# Designing a minibinder for a MORN repeat variant from Lishizhenia

Target sequence: MKHLKFLTAVLLSTTLVACGSSDEKKENKTEEQSIDLASLPLKDTTDNNIYQEWYEGHKQIKIKGGLDKDGKRHGVWKFYDVDGKDRSITTYKNGLRHGHTVVYYPNGMLNYKGEYDNDSTVGEWKFYMPDGSISKIVNYDEEK

Starting binder sequence: MKKTSDEREAEFIKEYLEEAKEENNEEMIKLIKEARLSQLRIEGASEEKIEKFKKWFESVLKE

Computed backbone of the complex, before any changes:
Amino acid sequence: MKHLKFLTAVLLSTTLVACGSSDEKKENKTEEQSIDLASLPLKDTTDNNIYQEWYEGHKQIKIKGGLDKDGKRHGVWKFYDVDGKDRSITTYKNGLRHGHTVVYYPNGMLNYKGEYDNDSTVGEWKFYMPDGSISKIVNYDEEK
Amino acid sequence: MKKTSDEREAEFIKEYLEEAKEENNEEMIKLIKEARLSQLRIEGASEEKIEKFKKWFESVLKE
């Protein structure tokens, strides 16, 4: 049973262990501010069933999204590039893509966007060139 | 067909937002809002469109 709240308490205890003298607090306070991010777990799930994953070094979020009670993806999911730009945003319903998806190029411009109905492509899909111009439009629904 | 892409997206957002509200999932509420705002800003949405979305988002939460 892993609770990330214990990791915060452990880190605080670790900085206190480095203390050799309480009156020489200047060194201890500097060491206390030096948290070893590399020791933190790269993956966790919050009490509200939000999955989180970081790039190595724990400085940049990589993936964030909701889970249902069975641990399947549910709700909004965001994927980030290492520089913090959005890579994709997709909604899920009980493990299946359901709702909108948006995918970006590494330069931050739109690559494509569209809609899923339980992993099936539906509706209008727009594809873009890296310069932002529309490459093509595909409509999977014949709603005319 | 009567619905625009923006209207269909709003319907999906509302569905997930109402579910998160019913479950008292403040983290998912925040994630839904941040994801849409990020998308709008990257797509060059006007400040007027962004403010309209924020007001609509809050109105759904108050229901």
């Amino acid at each position: 049973m892993k609770h990330l709240k214990f990791l915060t308490a452990v880190l605080l205890s670790t900085t206190l262990v480095a203390c050799g003298s309480s009156d020489e607090k200047k060194e201890n306070k500097t060491e206390e501010q030096s948290i070893d991010l590399a020791s933190l777990p790269l993956k966790d799930t919050t009490d509200n069933n939000i999955y989180q994953e970081w790039y190595e070094g724990h400085k940049q979020i990589k993936i964030k999204g909701g889970l249902d009670k069975d641990g399947k993806r549910h709700g909004v999911w965001k994927f980030y590039d290492v520089d913090g730009k959005d890579r994709s945003i997709t909604t899920y319903k009980n493990g299946l893509r359901h709702g909108h998806t948006v995918v970006y190029y590494p330069n931050g411009m739109l690559n494509y966007k569209g809609e899923y109905d339980n992993d099936s492509t539906v509706g209008e899909w727009k594809f873009y060139m890296p310069d932002g111009s529309i490459s093509k439009i595909v409509n999977y629904d014949e709603e005319k | 067909m009567k619905k625009t892409s923006d209207e269909r997206e709003a319907e999906f957002i509302k569905e997930y937002l109402e579910e998160a509200k019913e479950e008292n999932n403040e983290e998912m509420i925040k994630l839904i809002k941040e994801a849409r705002l990020s998308q709008l800003r990257i797509e060059g949405a006007s400040e007027e469109k962004i403010e309209k979305f924020k007001k609509w988002f809050e109105s759904v939460l108050k229901e």

Every structure and binding outcome here comes from prediction, and none has been measured.

## Variant 1: E43V

Q: Is E43V bad news for predicted binding?

A: Yes, predicted binding suffers. In the binder's second helix, E43 rests against target L110 and forms a salt bridge with target K113. Valine still touches K113 but cannot pair with its charge, a likely cost even though binder R8 gains a salt bridge to target D141. The starting design remains the incumbent, the best so far.

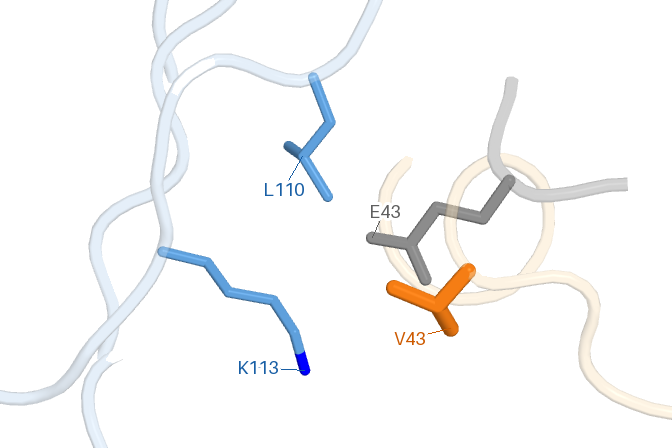
E43V beside target L110 and K113, with the old side chain gray, the new one orange and target residues blue. Throughout, dashed lines are the polar contacts of just the one model drawn; some don't hold up in repeat predictions, and the text doesn't count them.

## Variant 2: Y16F and E27L

Q: What is the best estimate for binding with Y16F and E27L?

A: It weakens, by this estimate. In helix 1, F16 touches more of the target but lacks the hydroxyl for Y16's hydrogen bond to the target Y92 backbone. In helix 2, L27 keeps contact with target I50 but gives up the hydrogen bond to target T46. Either loss could matter, and neither replacement is kept.

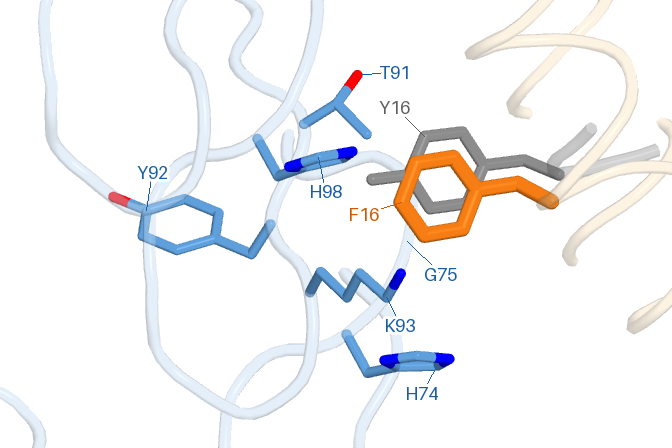
Y16F among target G75, T91, Y92, K93 and H98.

## Variant 3: E27R, L31I and E34D

Q: Would E27R, L31I and E34D strengthen the binder's modelled grip?

A: No, they are predicted to weaken it greatly, and no reliable bound arrangement emerges. All lie in helix 2, where L31 had nestled against target K64, V76 and K78. Reversing the charge at 27, moving the branch point at 31 or shortening the acid at 34 could each contribute. The incumbent stands.

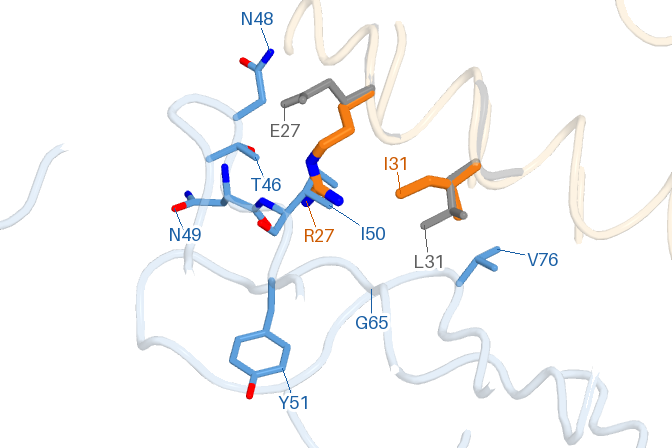
L31I and E27R near target T46, I50 and V76, with the variant laid onto the earlier design's pose.

## Variant 4: S5A and F12M

Q: Is the S5A, F12M variant predicted to strengthen or weaken binding?

A: Neither; predicted binding stays about the same. In helix 1, S5 only grazed target H100, so alanine has little to lose. M12 keeps the phenylalanine's contacts with target H98 and G99, though not E115, suggesting that a flexible hydrophobic chain can substitute here. The incumbent is unchanged.

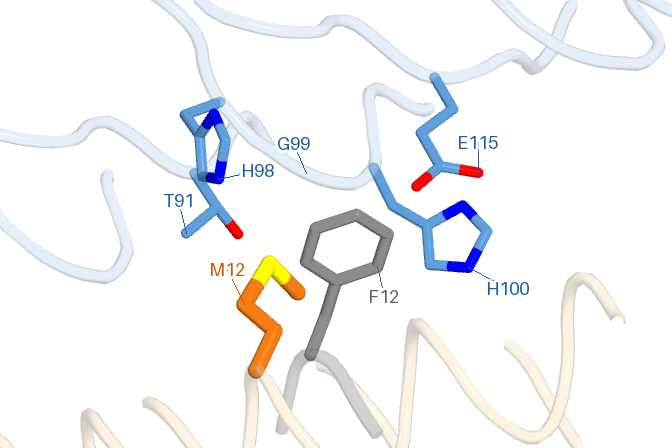
F12M beside target H98, G99 and E115.

## Variant 5: M28S

Q: Does M28S spell trouble in the model?

A: Yes, predicted binding drops. M28 extends from helix 2 to lie against target I50, which the small, polar serine hardly reaches. The lost hydrophobic contact probably explains the drop, and methionine stays.

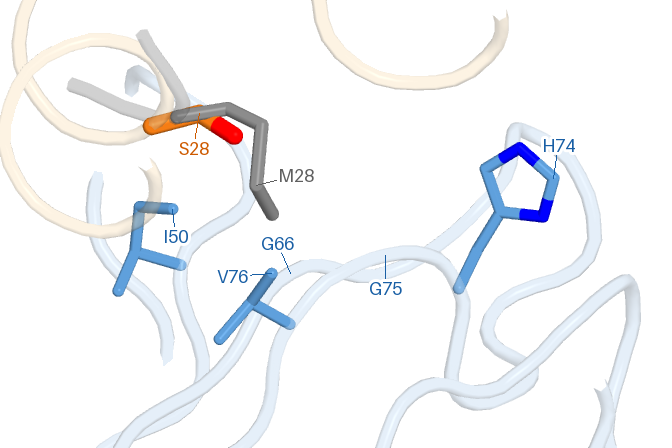
M28S near target I50, G75 and V76.

## Variant 6: E9R, L31Y and E34R

Q: By the best estimate, do E9R, L31Y and E34R strengthen, weaken or preserve binding?

A: They weaken it sharply, by this estimate, and the binder cannot be placed with confidence. Tyrosine may crowd L31's site by target V76, and R34 may repel nearby target K78. E9, which touched target H100, also reverses charge. These effects cannot be separated, and all three replacements are dropped.

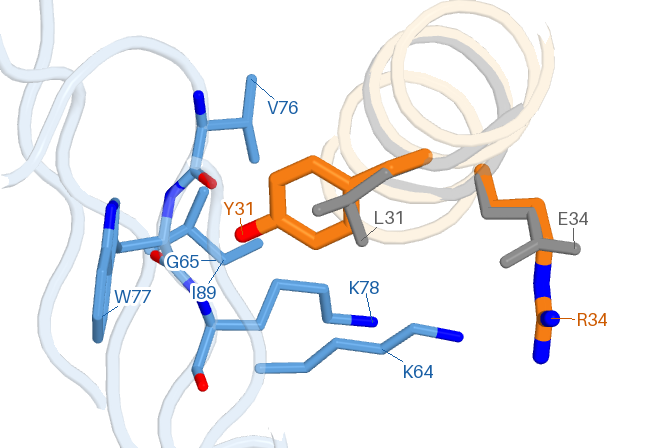
L31Y and E34R near target K64, V76 and K78, with the variant laid onto the earlier design's pose.

## Variant 7: E9H and I42E

Q: Would E9H and I42E tighten the predicted grip?

A: No, modelled binding stays roughly where it was. H9 only brushes target H100 and E115, while position 42 in helix 2 trades target Y104 for L110. Binder E43 loses its salt bridge, and A35 and Q39 lose packing, but R8 pairs with target D141. The contacts do not clearly explain the balance. The incumbent holds.

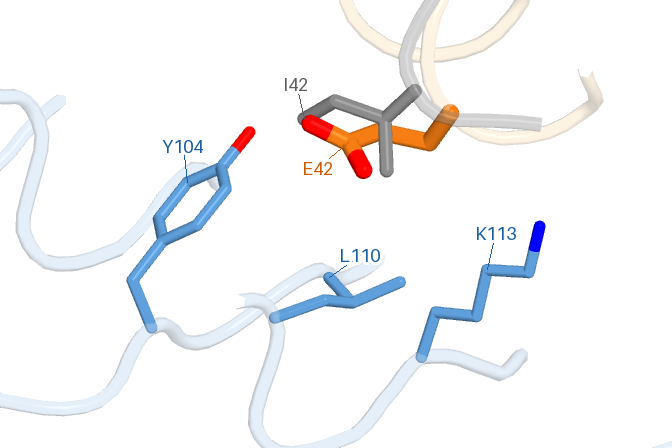
I42E near target Y104, L110 and K113, with the old binder laid onto the new pose.

## Variant 8: Q39Y and E43D

Q: Are Q39Y and E43D predicted to strengthen or weaken binding?

A: They are predicted to strengthen it. In helix 2, Q39 touched target V102, whereas the broad tyrosine ring also covers target H100 and K113. D43 lets go of target L110 but keeps the salt bridge to K113. Wider packing with the charge pair preserved is a plausible explanation, though neither replacement is tested alone. This variant becomes the incumbent.

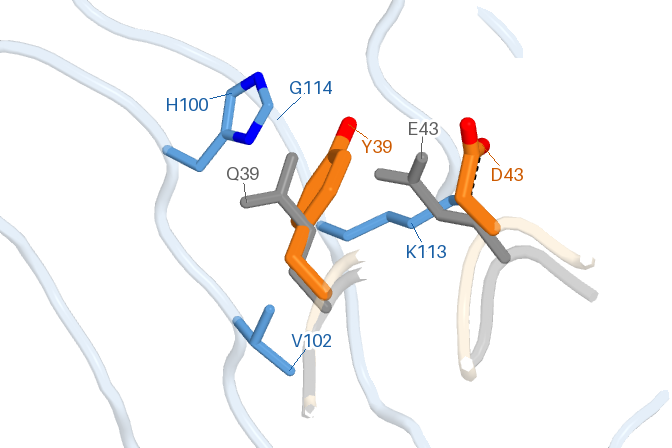
Q39Y and E43D beside target H100, V102 and K113, with the old binder laid onto the new pose.

## Variant 9: K2D, E15L and E26F

Q: Are K2D, E15L and E26F bad news for the prediction?

A: No, they are neutral news for predicted binding. K2, at the binder's loose beginning, and E15 in helix 1 only skimmed target E142 and K93, respectively. None of the new side chains contacts the target consistently, which probably explains the indifference. None is kept.

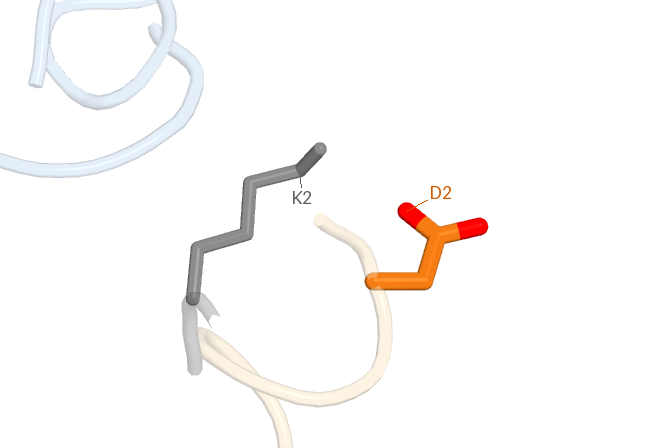
K2D, with the old binder laid onto the new pose and no target residue close enough to draw.

## Variant 10: K2V and E27K

Q: What does the estimate say about K2V and E27K?

A: Binding weakens severely, by this estimate, with no dependable placement of the binder. In the incumbent, E27 lies against target I50 and forms a salt bridge with target K64, so lysine would turn attraction into repulsion. That makes E27K the likelier cause, since position 2 is peripheral, but it is not isolated. Both are discarded.

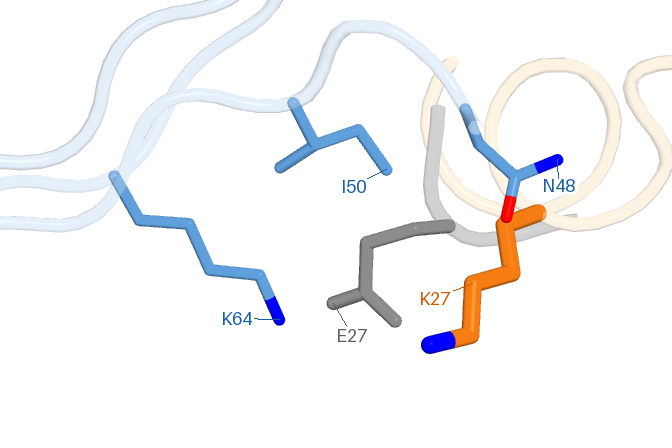
E27K near target N48, I50 and K64.

## Variant 11: E9L

Q: Would E9L strengthen the computed grip?

A: No, predicted binding stays close to the incumbent's. Leucine keeps this helix 1 position's contact with target H100 and adds target G99 and E115. The extra contact brings no clear benefit in this design, so E9 stays.

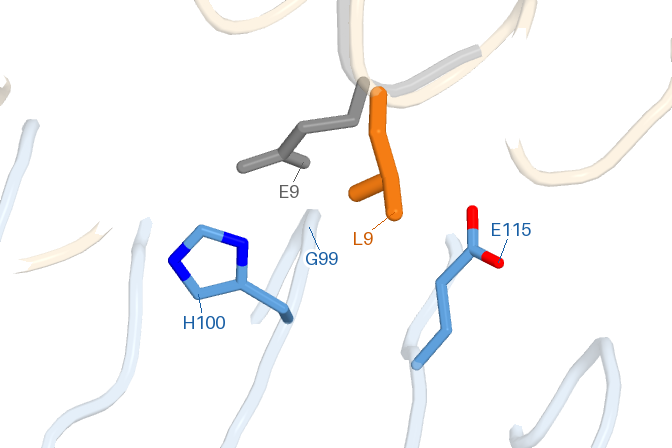
E9L beside target G99, H100 and E115.

## Variant 12: N25K and L31Y

Q: Is the N25K, L31Y variant predicted to bind more strongly or more weakly?

A: It is predicted to bind much more weakly. N25, in the loop between the helices, hydrogen-bonds to the target N48 backbone, but lysine finds no lasting partner. Y31 keeps target V76 while losing K64 and K78, and the binder shifts position. A lost anchor and an oversized ring may both contribute. The incumbent remains.

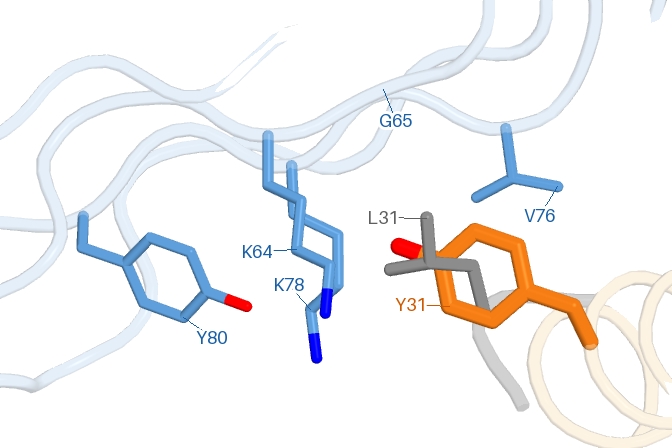
L31Y near target K64, V76 and K78.

## Variant 13: E26T, M28F and Y39A

Q: Do E26T, M28F and Y39A hurt in the model?

A: Yes, predicted binding suffers badly, and the model offers no trustworthy complex. In helix 2, E26 had no regular partner, but M28 fitted against target I50, G75 and V76, where a rigid ring may sit poorly. Alanine also removes Y39's reach across target H100, V102 and K113. The cause is unresolved, and nothing carries forward.

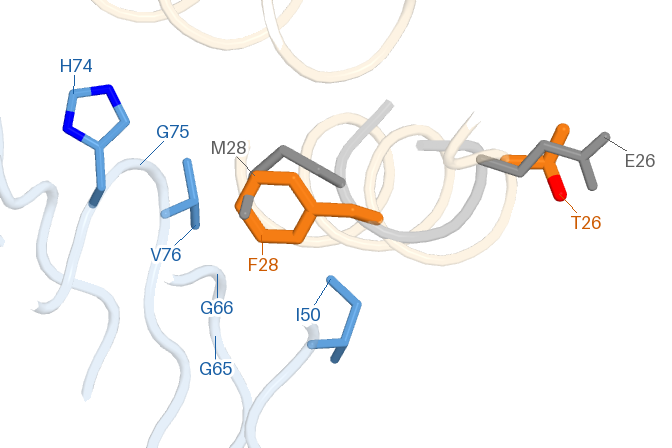
M28F and E26T, shown with target I50, G75 and V76.

## Variant 14: N25T

Q: Is N25T estimated to strengthen, weaken or preserve binding?

A: It weakens binding, by this estimate. Threonine scarcely reaches target N48 and loses the backbone hydrogen bond. Binder Y16 also loses target T91 and its bond to Y92, while M28 loses target G75. The loop asparagine seems to help seat both helices, and it stays.

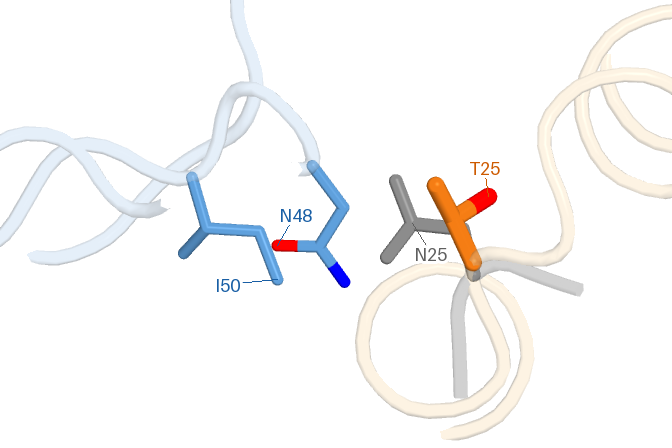
N25T near target N48 and I50.

## Variant 15: E9K, I32H and Y39F

Q: Would E9K, I32H and Y39F improve the modelled grip?

A: No, they are predicted to loosen it greatly. K9 gains a hydrogen bond to target H100 and a salt bridge to E115, while F39 trades target K113 for I89. In helix 2, H32 still touches target V76, but binder M28 slips off G75 and V76. A polar ring may disturb this hydrophobic patch, though the replacements cannot be judged separately. All are dropped.

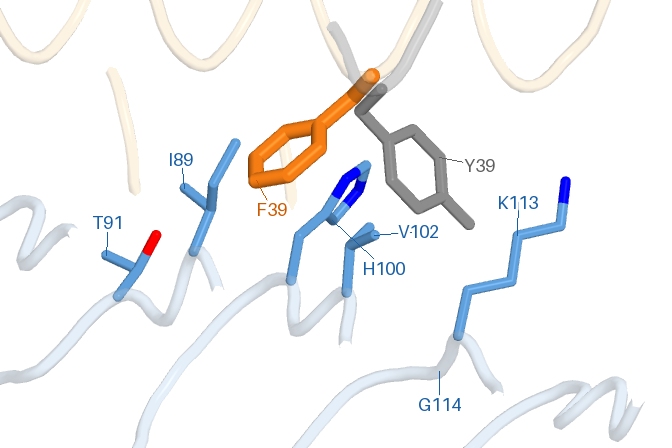
Y39F among target I89, H100, V102 and K113.

## Variant 16: S5R and E19K

Q: Are S5R and E19K predicted to strengthen or weaken binding?

A: They are predicted to weaken it. In helix 1, R5 gives up the incumbent serine's hydrogen bonds to target H100 and E115. It pairs with target D141, but binder R8 loses that same partner. K19 abandons the hydrogen bond to target H74. The new salt bridge thus looks like an exchange that leaves these losses uncovered, and the incumbent stands.

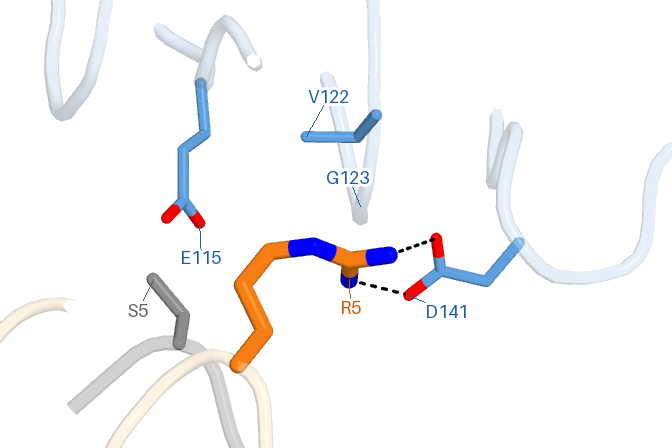
S5R near target E115, V122 and D141, with the old binder laid onto the new pose.

## Variant 17: F12Y and I42A

Q: Are F12Y and I42A bad news for modelled binding?

A: No, good news: predicted binding rises. Y12 keeps target H98, adds G99 and hydrogen-bonds to E115, a bond that phenylalanine's ring cannot make. A42 retains target L110 but gives up V102, Y104 and K113, while binder D43 settles against K113. The new bond or a roomier fit may be responsible. Both replacements enter the incumbent.

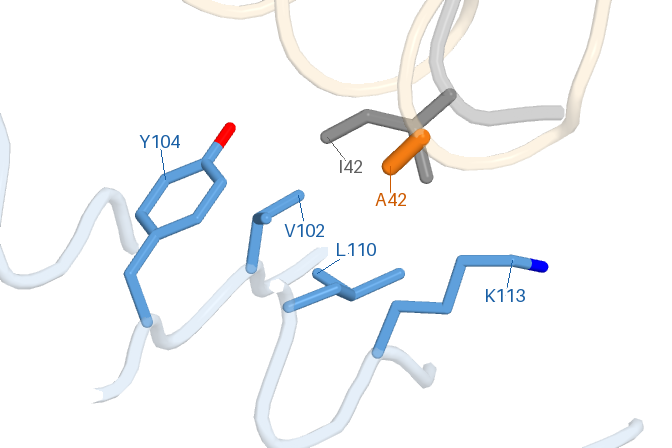
I42A beside target V102, Y104, L110 and K113.

## Variant 18: E9L

Q: What is the best estimate for E9L in the current incumbent?

A: It strengthens binding, by this estimate. As in variant 11, leucine extends the contact from target H100 to G99 and E115. This time binder I13 also reaches H100 and Y39 hydrogen-bonds to target K113, although S5 loses its bond to H100. The value of L9 apparently depends on its surroundings, which now include Y12 and A42. This becomes the incumbent.

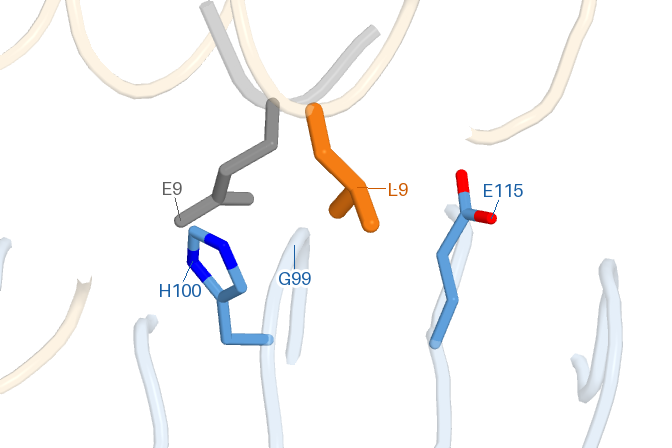
E9L beside target G99, H100 and E115.

## Variant 19: Y16L, S38K and A42E

Q: Would Y16L, S38K and A42E strengthen the predicted grip?

A: Yes, they are predicted to strengthen binding. L16 lies against target H74, G75 and T91 and surrenders the tyrosine's backbone hydrogen bonds, but binder Y12 takes over the one to target Y92. No tyrosine was available at 12 to do that in variant 2.

In helix 2, S38 made only glancing contacts, whereas the long K38 lies along target I89 and Y104 and forms a salt bridge with D86. E42 gives up target V102 and K113, keeps L110 and hydrogen-bonds to Y104. The credit cannot be divided, and all three are kept.

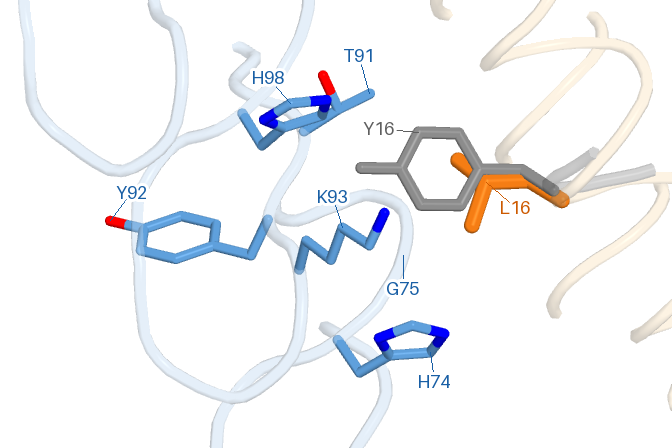
Y16L among target H74, G75, T91 and Y92.

## The final design

Variant 19 is the best overall, with a confidently modelled interface and far stronger predicted binding than the start. It carries E9L, F12Y, Y16L, S38K, Q39Y, I42E and E43D.

Final binder sequence: MKKTSDERLAEYIKELLEEAKEENNEEMIKLIKEARLKYLREDGASEEKIEKFKKWFESVLKE

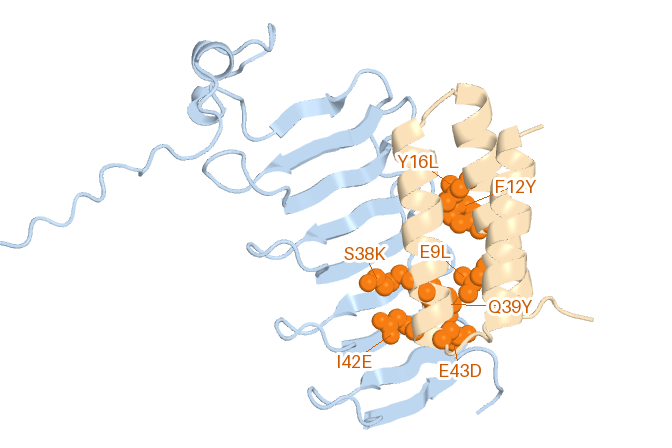
The final complex, with the target pale blue, the binder pale orange and side chains that differ from the start as orange spheres.

## What this target wants

The predictions favor two helices laid across the target's strands, with nonpolar packing bordered by matched charges and hydrogen bonds.

In helix 1, they favor leucines at 9 and 16 together with Y12, whose hydroxyl can reach the target Y92 backbone. R8 pairs with target E115 and D141, and E19 bonds to target H74. In the loop, asparagine at 25 anchors the binder to target N48.

In helix 2, the favored core is the aliphatic M28, L31 and I32 over target I50 and V76, followed by Y39 across target H100, V102 and K113. Acids at 27, 34 and 43 meet target K64, K78 and K113, respectively. K38 pairs with target D86, and E42 bonds to target Y104.

The predictions argue against shrinking M28 to serine, replacing N25 or exchanging the acid at 43 for valine. On the less direct evidence of combined replacements, they also disfavor positive charges facing the target's lysines, rings at 28, 31 or 32, and losing the tyrosine at 39.